# An antibody Fv against an Acinetobacter winged helix-turn-helix regulator

The antibody covered a mostly helical surface on its target, a winged helix-turn-helix transcriptional regulator from Acinetobacter. The site ran from an N-terminal helix with acidic and hydrophobic side chains, across a lysine-bearing loop, to another helix and the aspartate just beyond it. Every structure and binding effect described here was predicted by computation, not measured.

Target: MSTYTEIFDMMIFTLSQFAQSGKALNTKEIQNLLDVSQRTAQRICKELNESGWLEYRKVGREKLYSASVKTKELFKVAL

Starting Fv: VH: EVQLVESGGGLVQPGRSLRLSCTASGFNIDLQEMSWVRQAPGKGLEWVAEIREIQGIIHTEYAESVKGRFTISRDDSKSIVYLQMNSLRTEDTALYYCTRNTQLYSKVLRGFYKAMSVWGKGTTVTVSS VL: DIQMTQSPSSVSASVGDRVTITCRASQSVSSELNWYQQKPGKAPKLLIYAASSLRSGVPSRFSGSGSGTDFTLTISSLQPEDFASYFCQQIYSLPYTFGGGTKVEME

Predicted starting complex, target first:
């Protein structure tokens, strides 16, 4: 199993969790949700934001991520 | 550091009530599935109840042996999960553990699988005349 | 409910021995089978999830195998810290049920 496949699977799961919860999360909350290192959580959030699946706003020095419209629309039909 | 600490156990007579508390630190309990599991003296483990939030709605499930008598709830502001135990019976005597269920990635199966990844130390409930 | 039957109920072994514990479900649980270690006076600790996946920090001498109804936990070379009780758990469907446990004790 390649590291690429593992990261891909984690990204899909992360999006499903944002869609399911409807909440805005910082990277520590995502780290705990996925049970991964801080670096892995930060990488996942960065890549999902750069690809348009997550958006964020800054609260102090933190980024608070949430599902983008693209993510919400995708999971609305998937049941 | 992720930690769960149970409290509220004690000695009570049958028919009485007791409320257990599970204080969580190091994570946000409203994002997680939380459970109670009990272990009678010298016996195995028995799942008792779970609480989770899906799209803002609280969902709870109970073992048949406690349904109607026990209520699981949570206070997110205090980071506490409760187990209200009413109409206690001698067979409810056990060490009660609080657990956090986590979806863990399996490379072999390429999927996320639930496991009770964090356990508290437990709190003892003794129901006797 | 899915009944989990664990065997043996106890095993006497020496350091260095290979220990095998089995768990049988009354109906298929796919690969949603966990293994826990419990030392006297302590809470259970997750060893293996998804039948064969090792929890981070668990020594590689522990391994799990199986799917469906028949599952095995193996300790390839028993160490002094491995004398404990071991429980399987299905998490496929509610109520989540545990095996009766296997006590691994010093010969």
């Amino acid at each position: 199993m390649s590291t690429y496949t593992e990261i891909f699977d984690m990204m899909i799961f992360t999006l499903s969790q944002f869609a399911q919860s409807g909440k805005a999360l910082n990277t520590k909350e995502i780290q705990n949700l996925l049970d991964v290192s801080q670096r892995t959580a930060q990488r996942i959030c960065k890549e999902l934001n750069e690809s348009g699946w997550l958006e964020y706003r800054k609260v102090g020095r933190e980024k608070l991520y949430s599902a983008s419209v693209k993510t919400k629309e995708l999971f609305k039909v998937a049941l | 550091e992720v930690q769960l600490v149970e409290s509220g156990g004690g000695l009570v007579q049958p028919g009485r009530s007791l409320r257990l508390s599970c204080t969580a630190s190091g994570f946000n309990i409203d994002l997680q599935e939380m459970s109670w599991v009990r272990q009678a003296p010298g016996k195995g483990l028995e799942w008792v109840a779970e609480i989770r939030e899906i799209q803002g709605i609280i969902h709870t499930e109970y073992a048949e042996s406690v349904k109607g008598r026990f209520t699981i709830s949570r206070d997110d502001s205090k980071s506490i999960v409760y187990l209200q135990m009413n109409s206690l019976r001698t067979e409810d005597t056990a060490l009660y553990y609080c657990t956090r269920n986590t979806q863990l990635y399996s490379k072999v199966l390429r999927g996320f699988y639930k496991a009770m990844s964090v356990w508290g130390k437990g709190t003892t409930v003794t129901v006797s005349s | 409910d899915i009944q989990m039957t664990q065997s043996p109920s106890s095993v006497s072994a020496s350091v260095g021995d290979r220990v095998t514990i089995t768990c049988r479900a009354s109906q298929s649980v796919s690969s949603e089978l966990n293994w826990y270690q419990q030392k006297p006076g302590k809470a259970p600790k997750l060893l293996i999830y998804a039948a064969s996946s090792l929890r981070s920090g668990v020594p590689s001498r522990f391994s799990g195998s199986g799917s469906g109804t028949d599952f095995t936990l193996t300790i390839s070379s028993l160490q002094p810290e491995d004398f404990a009780s071991y429980f399987c758990q299905q998490i496929y469907s509610l109520p989540y049920t545990f095996g009766g446990g296997t006590k691994v004790e010093m010969e």

Numbering is sequential along each chain. The starting Fv served as the first lead.

## 1. Heavy-chain positions 30 and 103

The first candidate changed heavy-chain aspartate 30 to tryptophan and glutamine 103 to methionine. Asp30, in CDR-H1, had formed a salt bridge with target Lys23, while Gln103, in CDR-H3, had rested against target Phe13. The predicted effect was neutral, and the lead stood. Both replacements packed against the same partners, and heavy-chain Asn28 gained packing with target Glu29, perhaps offsetting the lost charge pair.

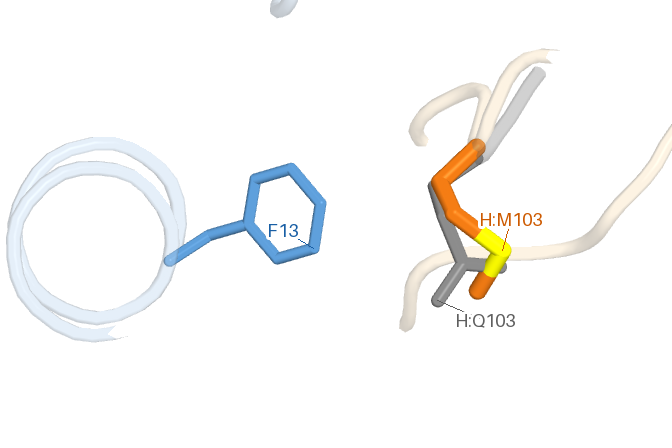
Heavy-chain glutamine 103 to methionine beside target Phe13, with the old side chain gray, the new one orange and the target blue. These views use one predicted model apiece and draw its polar contacts as dashes; only those that persist from model to model count as bonds in the text.

## 2. Heavy-chain positions 30, 31 and 105

Heavy-chain aspartate 30 to asparagine was combined with leucine 31 to proline and tyrosine 105 to tryptophan. On the target, the aspartate had paired with Lys23, the leucine had touched Leu25, and the tyrosine had lain across Glu6, Asp9 and Met10, hydrogen-bonding to Asp9. This candidate was predicted to bind far worse and was dropped. No reliable pose emerged, so contacts could not identify the cause.

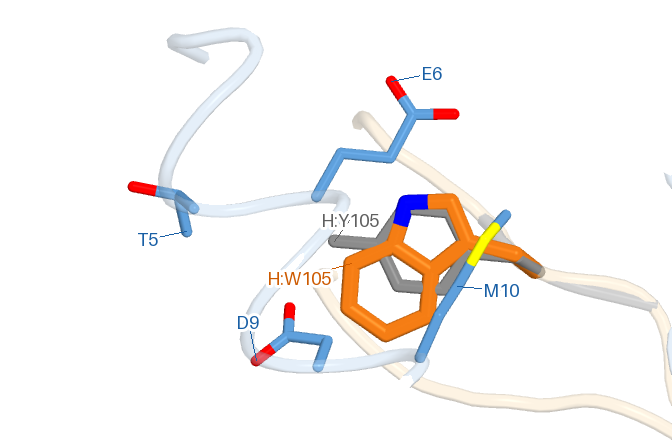
Heavy-chain tyrosine 105 to tryptophan, overlaid on the earlier pose, with target Thr5, Glu6, Asp9 and Met10.

## 3. Heavy-chain position 112

Heavy-chain phenylalanine 112 to histidine replaced a CDR-H3 ring that had touched target Asp9, Met10 and Phe13. The modelled interface improved, and the candidate became the current lead. His112 kept only the Phe13 contact. A smaller, more polar ring may have suited the acidic surroundings, although the contacts alone did not explain the gain.

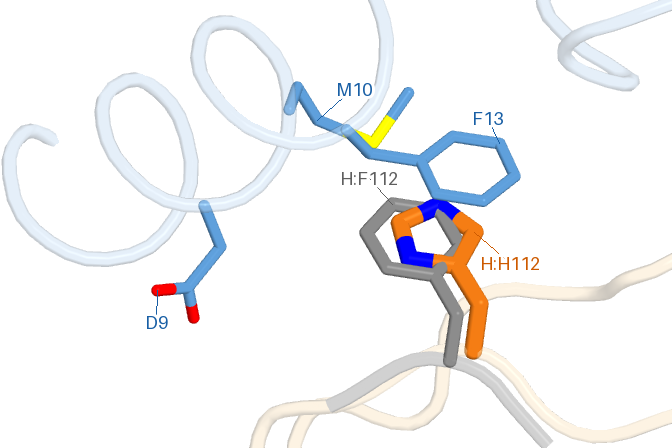
Heavy-chain phenylalanine 112 to histidine, with target Asp9, Met10 and Phe13.

## 4. Heavy-chain positions 53 and 107

Next came heavy-chain glutamate 53 to asparagine and lysine 107 to arginine. Glu53, in CDR-H2, had formed a salt bridge with target Lys23; Lys107 had touched target Met1 and paired with Glu6. The combination was computed to be unfavorable and was set aside. Asn53 made no steady contact, and Arg107 merely packed against Glu6. Losing the salt bridges probably contributed.

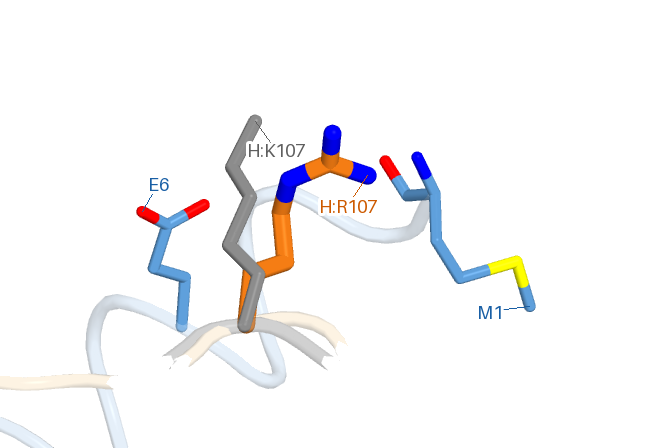
Heavy-chain lysine 107 to arginine, with target Met1 and Glu6.

## 5. Heavy-chain positions 107 and 112

Heavy-chain lysine 107 to proline and histidine 112 to tryptophan altered the partners of target Met1 and Glu6, and of Phe13, respectively. The modelled interaction became much weaker, leaving the lead unchanged. The complex could not be placed with confidence. Proline may have distorted CDR-H3, or tryptophan may have crowded the helix.

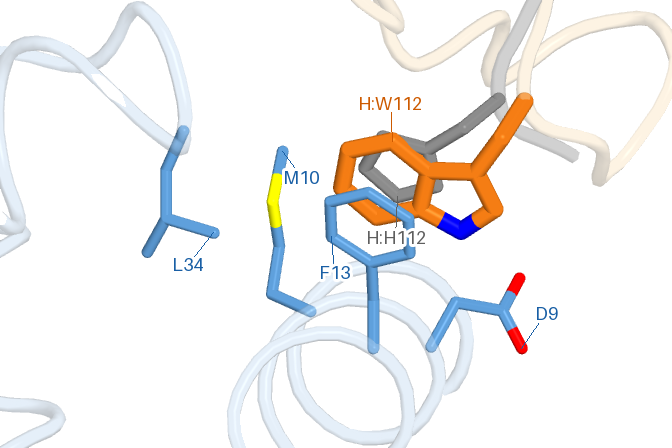
Heavy-chain histidine 112 to tryptophan, with target Asp9, Met10, Phe13 and Leu34.

## 6. Heavy-chain positions 53, 110 and 112

This candidate changed heavy-chain glutamate 53 to arginine, arginine 110 to glutamine and histidine 112 to leucine. Glu53 had paired with target Lys23, Arg110 had bridged to target Asp9 while touching Met1 and Thr5, and His112 had met target Phe13. The predicted effect was strongly negative, and nothing was kept. Without a dependable pose, disrupted charge pairing remained only a plausible explanation.

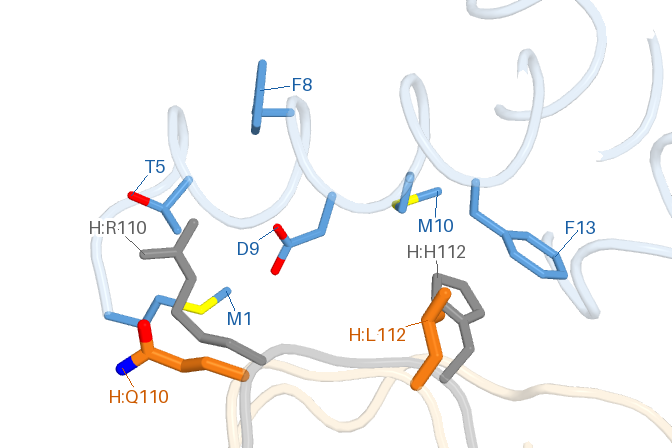
Heavy-chain arginine 110 to glutamine and histidine 112 to leucine, with target Met1, Thr5, Phe8, Asp9, Met10 and Phe13.

## 7. Heavy-chain position 53

Heavy-chain glutamate 53 to arginine was then tested alone, reversing the charge that had paired with target Lys23. The candidate was predicted to bind worse than the current lead, which stayed. Arg53 found no stable partner on the target. The lysine apparently favored an acid opposite it, consistent with the earlier asparagine variant.

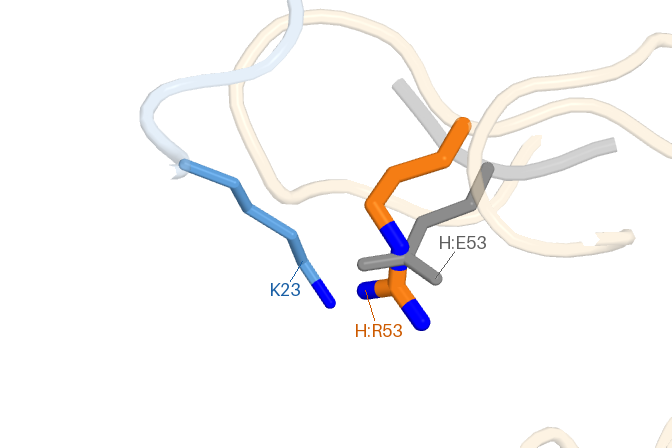
Heavy-chain glutamate 53 to arginine, with target Lys23.

## 8. Heavy-chain positions 55, 107 and 112

Heavy-chain glutamine 55 to asparagine accompanied lysine 107 to glycine and histidine 112 to phenylalanine. Gln55 had touched target Gln20, Lys107 had engaged target Met1 and Glu6, and His112 had contacted target Phe13. The modelled interface deteriorated sharply, and the candidate was discarded. Its pose was uncertain. Glycine removed a charge and may have loosened the loop, but its share could not be separated.

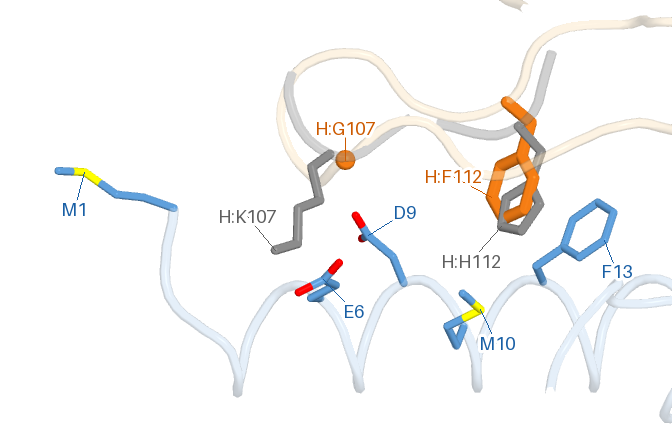
Heavy-chain histidine 112 to phenylalanine and lysine 107 to glycine, with target Met1, Glu6, Asp9, Met10 and Phe13.

## 9. Heavy-chain positions 32 and 117

The substitutions were heavy-chain glutamine 32 to phenylalanine and serine 117 to lysine. Gln32, in CDR-H1, had only grazed target Asn32 and Leu33, and Ser117, in CDR-H3, had lacked a steady contact. The modelled interaction grew stronger, and both entered the current lead.

Phe32 packed against target Asn32 and Leu33, while Lys117 formed a salt bridge with target Asp35. That aspartate also gained contact with heavy-chain Thr102 but lost its bridge to light-chain Arg55, and heavy-chain Phe27 left target Asn32. Fuller packing, the rearranged charge pair, or both could have supplied the gain.

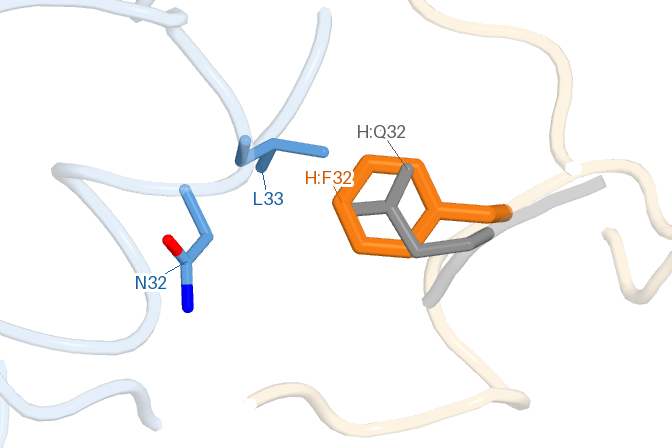
Heavy-chain glutamine 32 to phenylalanine, with target Asn32 and Leu33.

## 10. Heavy-chain positions 30, 101 and 108

Heavy-chain aspartate 30 to serine came with asparagine 101 to valine and valine 108 to alanine. Only Asp30 had held a steady contact, its salt bridge to target Lys23. The set was computed to be favorable and was carried forward.

Ser30 hydrogen-bonded to Lys23, while neither CDR-H3 replacement engaged the target steadily. Heavy-chain Phe27 regained target Asn32, and heavy-chain Arg74 lay near the like-charged Lys23. These contacts offered no clear explanation; effects on loop shape were possible.

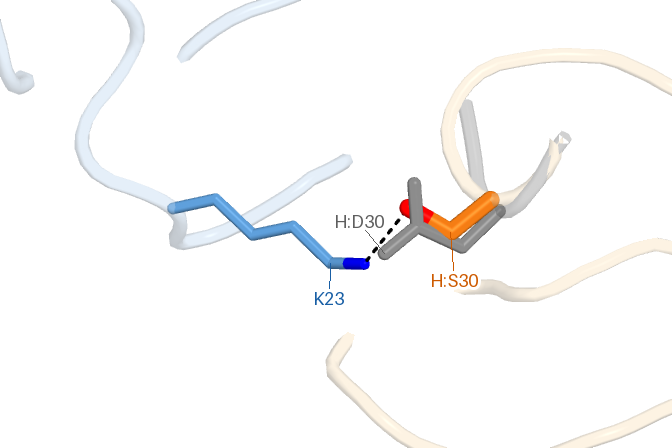
Heavy-chain aspartate 30 to serine, with target Lys23.

## 11. Heavy-chain positions 30 and 104

Heavy-chain serine 30 to leucine and leucine 104 to tryptophan replaced, respectively, a hydrogen-bond partner of target Lys23 and a packing partner of target Asp35. Predicted binding was far worse, so the lead was retained. No trustworthy pose was obtained. Either larger hydrophobic group may have fitted poorly beside its charged neighbor.

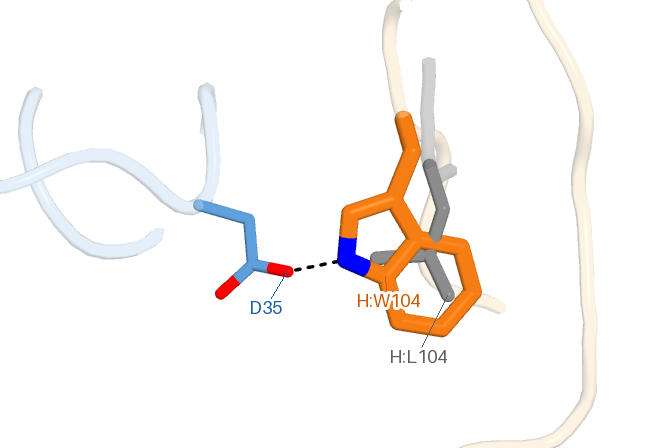
Heavy-chain leucine 104 to tryptophan, with target Asp35.

## 12. Heavy-chain positions 110 and 112

Heavy-chain arginine 110 to serine was paired with histidine 112 to phenylalanine. Arg110 had touched target Met1 and Thr5 and bridged to Asp9; His112 by now touched target Met10 and Phe13. The modelled interaction was essentially unchanged, and neither was adopted. Ser110 hydrogen-bonded to Asp9, and Phe112 kept the histidine's partners. A neutral donor could apparently stand in for the salt bridge in this setting.

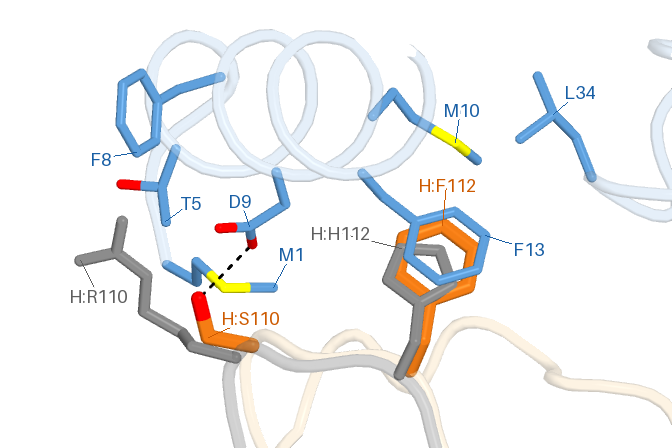
Heavy-chain arginine 110 to serine and histidine 112 to phenylalanine, with target Met1, Thr5, Phe8, Asp9, Met10, Phe13 and Leu34.

## 13. Heavy-chain position 112

Heavy-chain histidine 112 to proline exchanged the ring lying against target Met10 and Phe13. This lone substitution was computed to be highly unfavorable and was rejected. The binding geometry was unresolved. Proline lacks both an aromatic face and a backbone NH, so it may have compromised packing and loop conformation together.

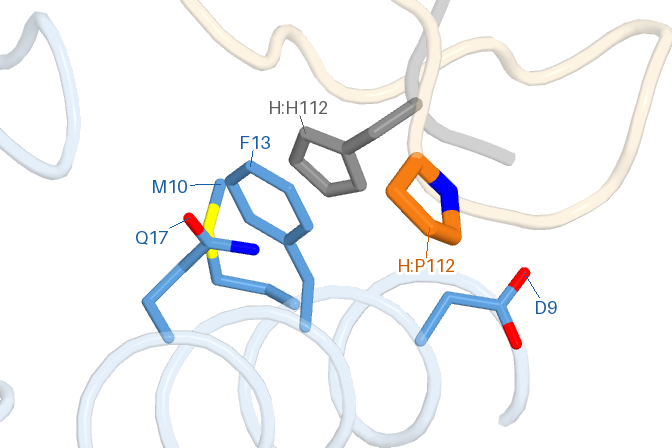
Heavy-chain histidine 112 to proline, with target Asp9, Met10, Phe13 and Gln17.

## 14. Heavy-chain position 55

Heavy-chain glutamine 55 to methionine changed a residue that had packed against target Gln20 and hydrogen-bonded to the backbone of Ala19 and Gln20. The candidate was predicted to bind about as well and did not displace the lead. Met55 retained the packing and a backbone-to-backbone hydrogen bond with Gln20, suggesting that the side-chain amide was dispensable.

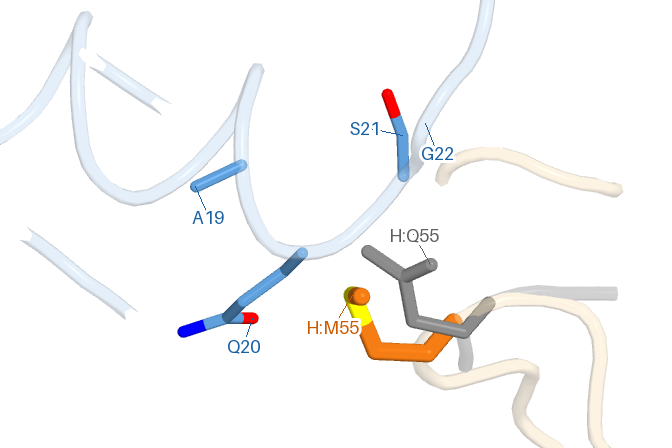
Heavy-chain glutamine 55 to methionine, with target Ala19, Gln20, Ser21 and Gly22.

## 15. Heavy-chain positions 105 and 117

Here heavy-chain tyrosine 105 to aspartate joined lysine 117 to proline. Tyr105 had lain against target Glu6 and Asp9, hydrogen-bonding to the latter, and Lys117 had paired with target Asp35. The predicted effect was negative, and the lead held.

Asp105 touched target Met10 instead, and Pro117 had no lasting contact. Target Glu6 switched its salt bridge from heavy-chain Lys107 to Arg110, while packing against target Gln20 passed from heavy-chain Gln55 to Ile54. An acid facing an acidic helix and the lost Asp35 bridge were both plausible costs.

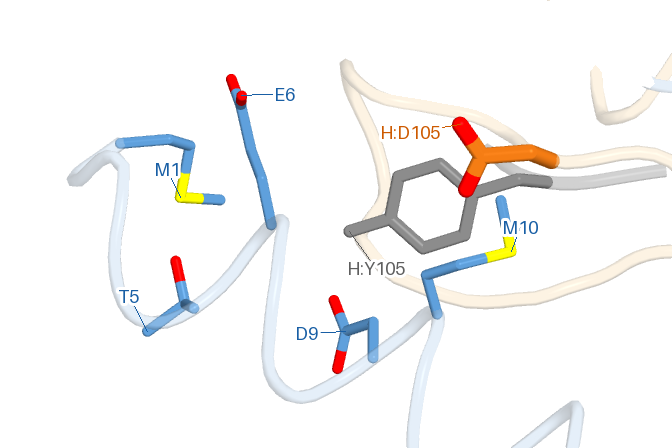
Heavy-chain tyrosine 105 to aspartate, with target Met1, Thr5, Glu6, Asp9 and Met10.

## 16. Heavy-chain position 104

Heavy-chain leucine 104 to tyrosine enlarged a side chain resting against target Asp35. The modelled interface deteriorated, so leucine stayed. Tyr104 still touched Asp35, but packing was lost between heavy-chain Phe27 and target Asn32, and between heavy-chain Gln55 and target Gln20. The ring may have shifted the Fv, a reading compatible with the earlier tryptophan variant.

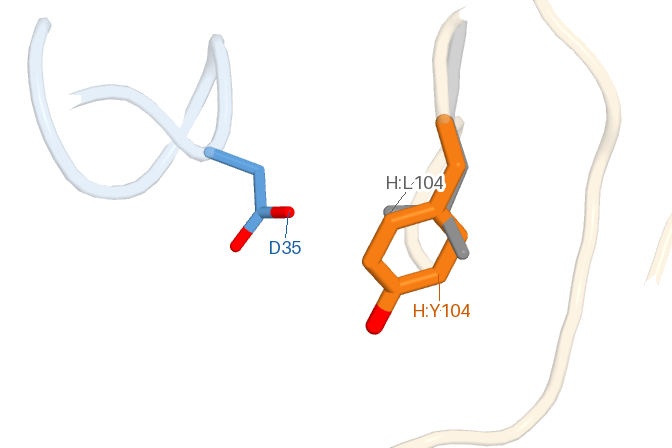
Heavy-chain leucine 104 to tyrosine, with target Asp35.

## 17. Heavy-chain position 28

Heavy-chain asparagine 28 to arginine replaced a CDR-H1 residue that had touched and hydrogen-bonded to target Glu29. The predicted effect was negligible, and asparagine was kept. Arg28 formed a salt bridge with Glu29 and hydrogen-bonded to the backbone of target Ala24, but approached the positive Lys23. Heavy-chain Phe27, Ser30 and Leu31 lost contacts with target Asn32, Lys23 and Glu29, respectively. Gains and losses seemingly cancelled.

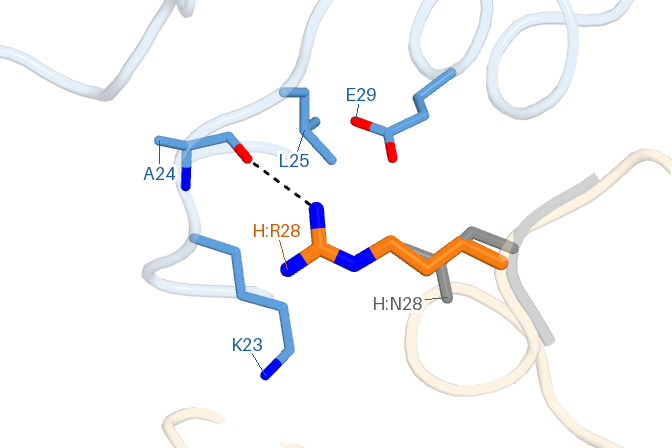
Heavy-chain asparagine 28 to arginine, with target Lys23, Ala24, Leu25 and Glu29.

## The resulting design and the target's preferences

Candidate 10 was the best overall, with a confidently modelled interface, and was predicted to bind far better than the start. It carried heavy-chain Ser30, Phe32, Val101, Ala108, His112 and Lys117.

Final Fv: VH: EVQLVESGGGLVQPGRSLRLSCTASGFNISLFEMSWVRQAPGKGLEWVAEIREIQGIIHTEYAESVKGRFTISRDDSKSIVYLQMNSLRTEDTALYYCTRVTQLYSKALRGHYKAMKVWGKGTTVTVSS VL: DIQMTQSPSSVSASVGDRVTITCRASQSVSSELNWYQQKPGKAPKLLIYAASSLRSGVPSRFSGSGSGTDFTLTISSLQPEDFASYFCQQIYSLPYTFGGGTKVEME

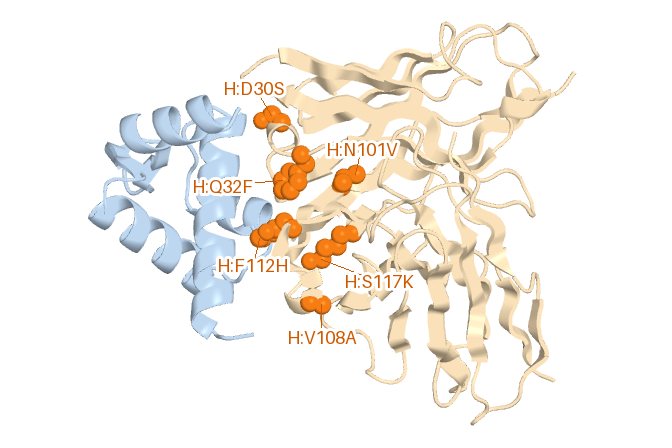
The whole final complex, with the target pale blue, the binder pale orange and side chains that differ from the start as orange spheres.

The predictions favored a heavy-chain interface matched to the target's charges. In CDR-H3, Tyr105, Lys107 and Arg110 offered hydrogen-bond donors and positive charge to target Glu6 and Asp9, although serine was tolerated at 110 alongside Phe112. Position 112 suited a modest aromatic ring against target Phe13, with histidine ahead of phenylalanine in the direct comparison.

Target Lys23 was best served by an acid at heavy-chain 53, whereas position 30 did not need one. Heavy-chain 55 accepted glutamine or methionine against target Gln20. Around target Asn32, Leu33 and Asp35, the predictions favored heavy-chain Leu104 and the jointly introduced aromatic Phe32 and basic Lys117.

They argued directly against heavy-chain arginine at 53, tyrosine at 104 and proline at 112. Less certainly, because those changes came in combinations, they also disfavored other loop prolines, tryptophan at 104, and replacing Tyr105 or Lys107.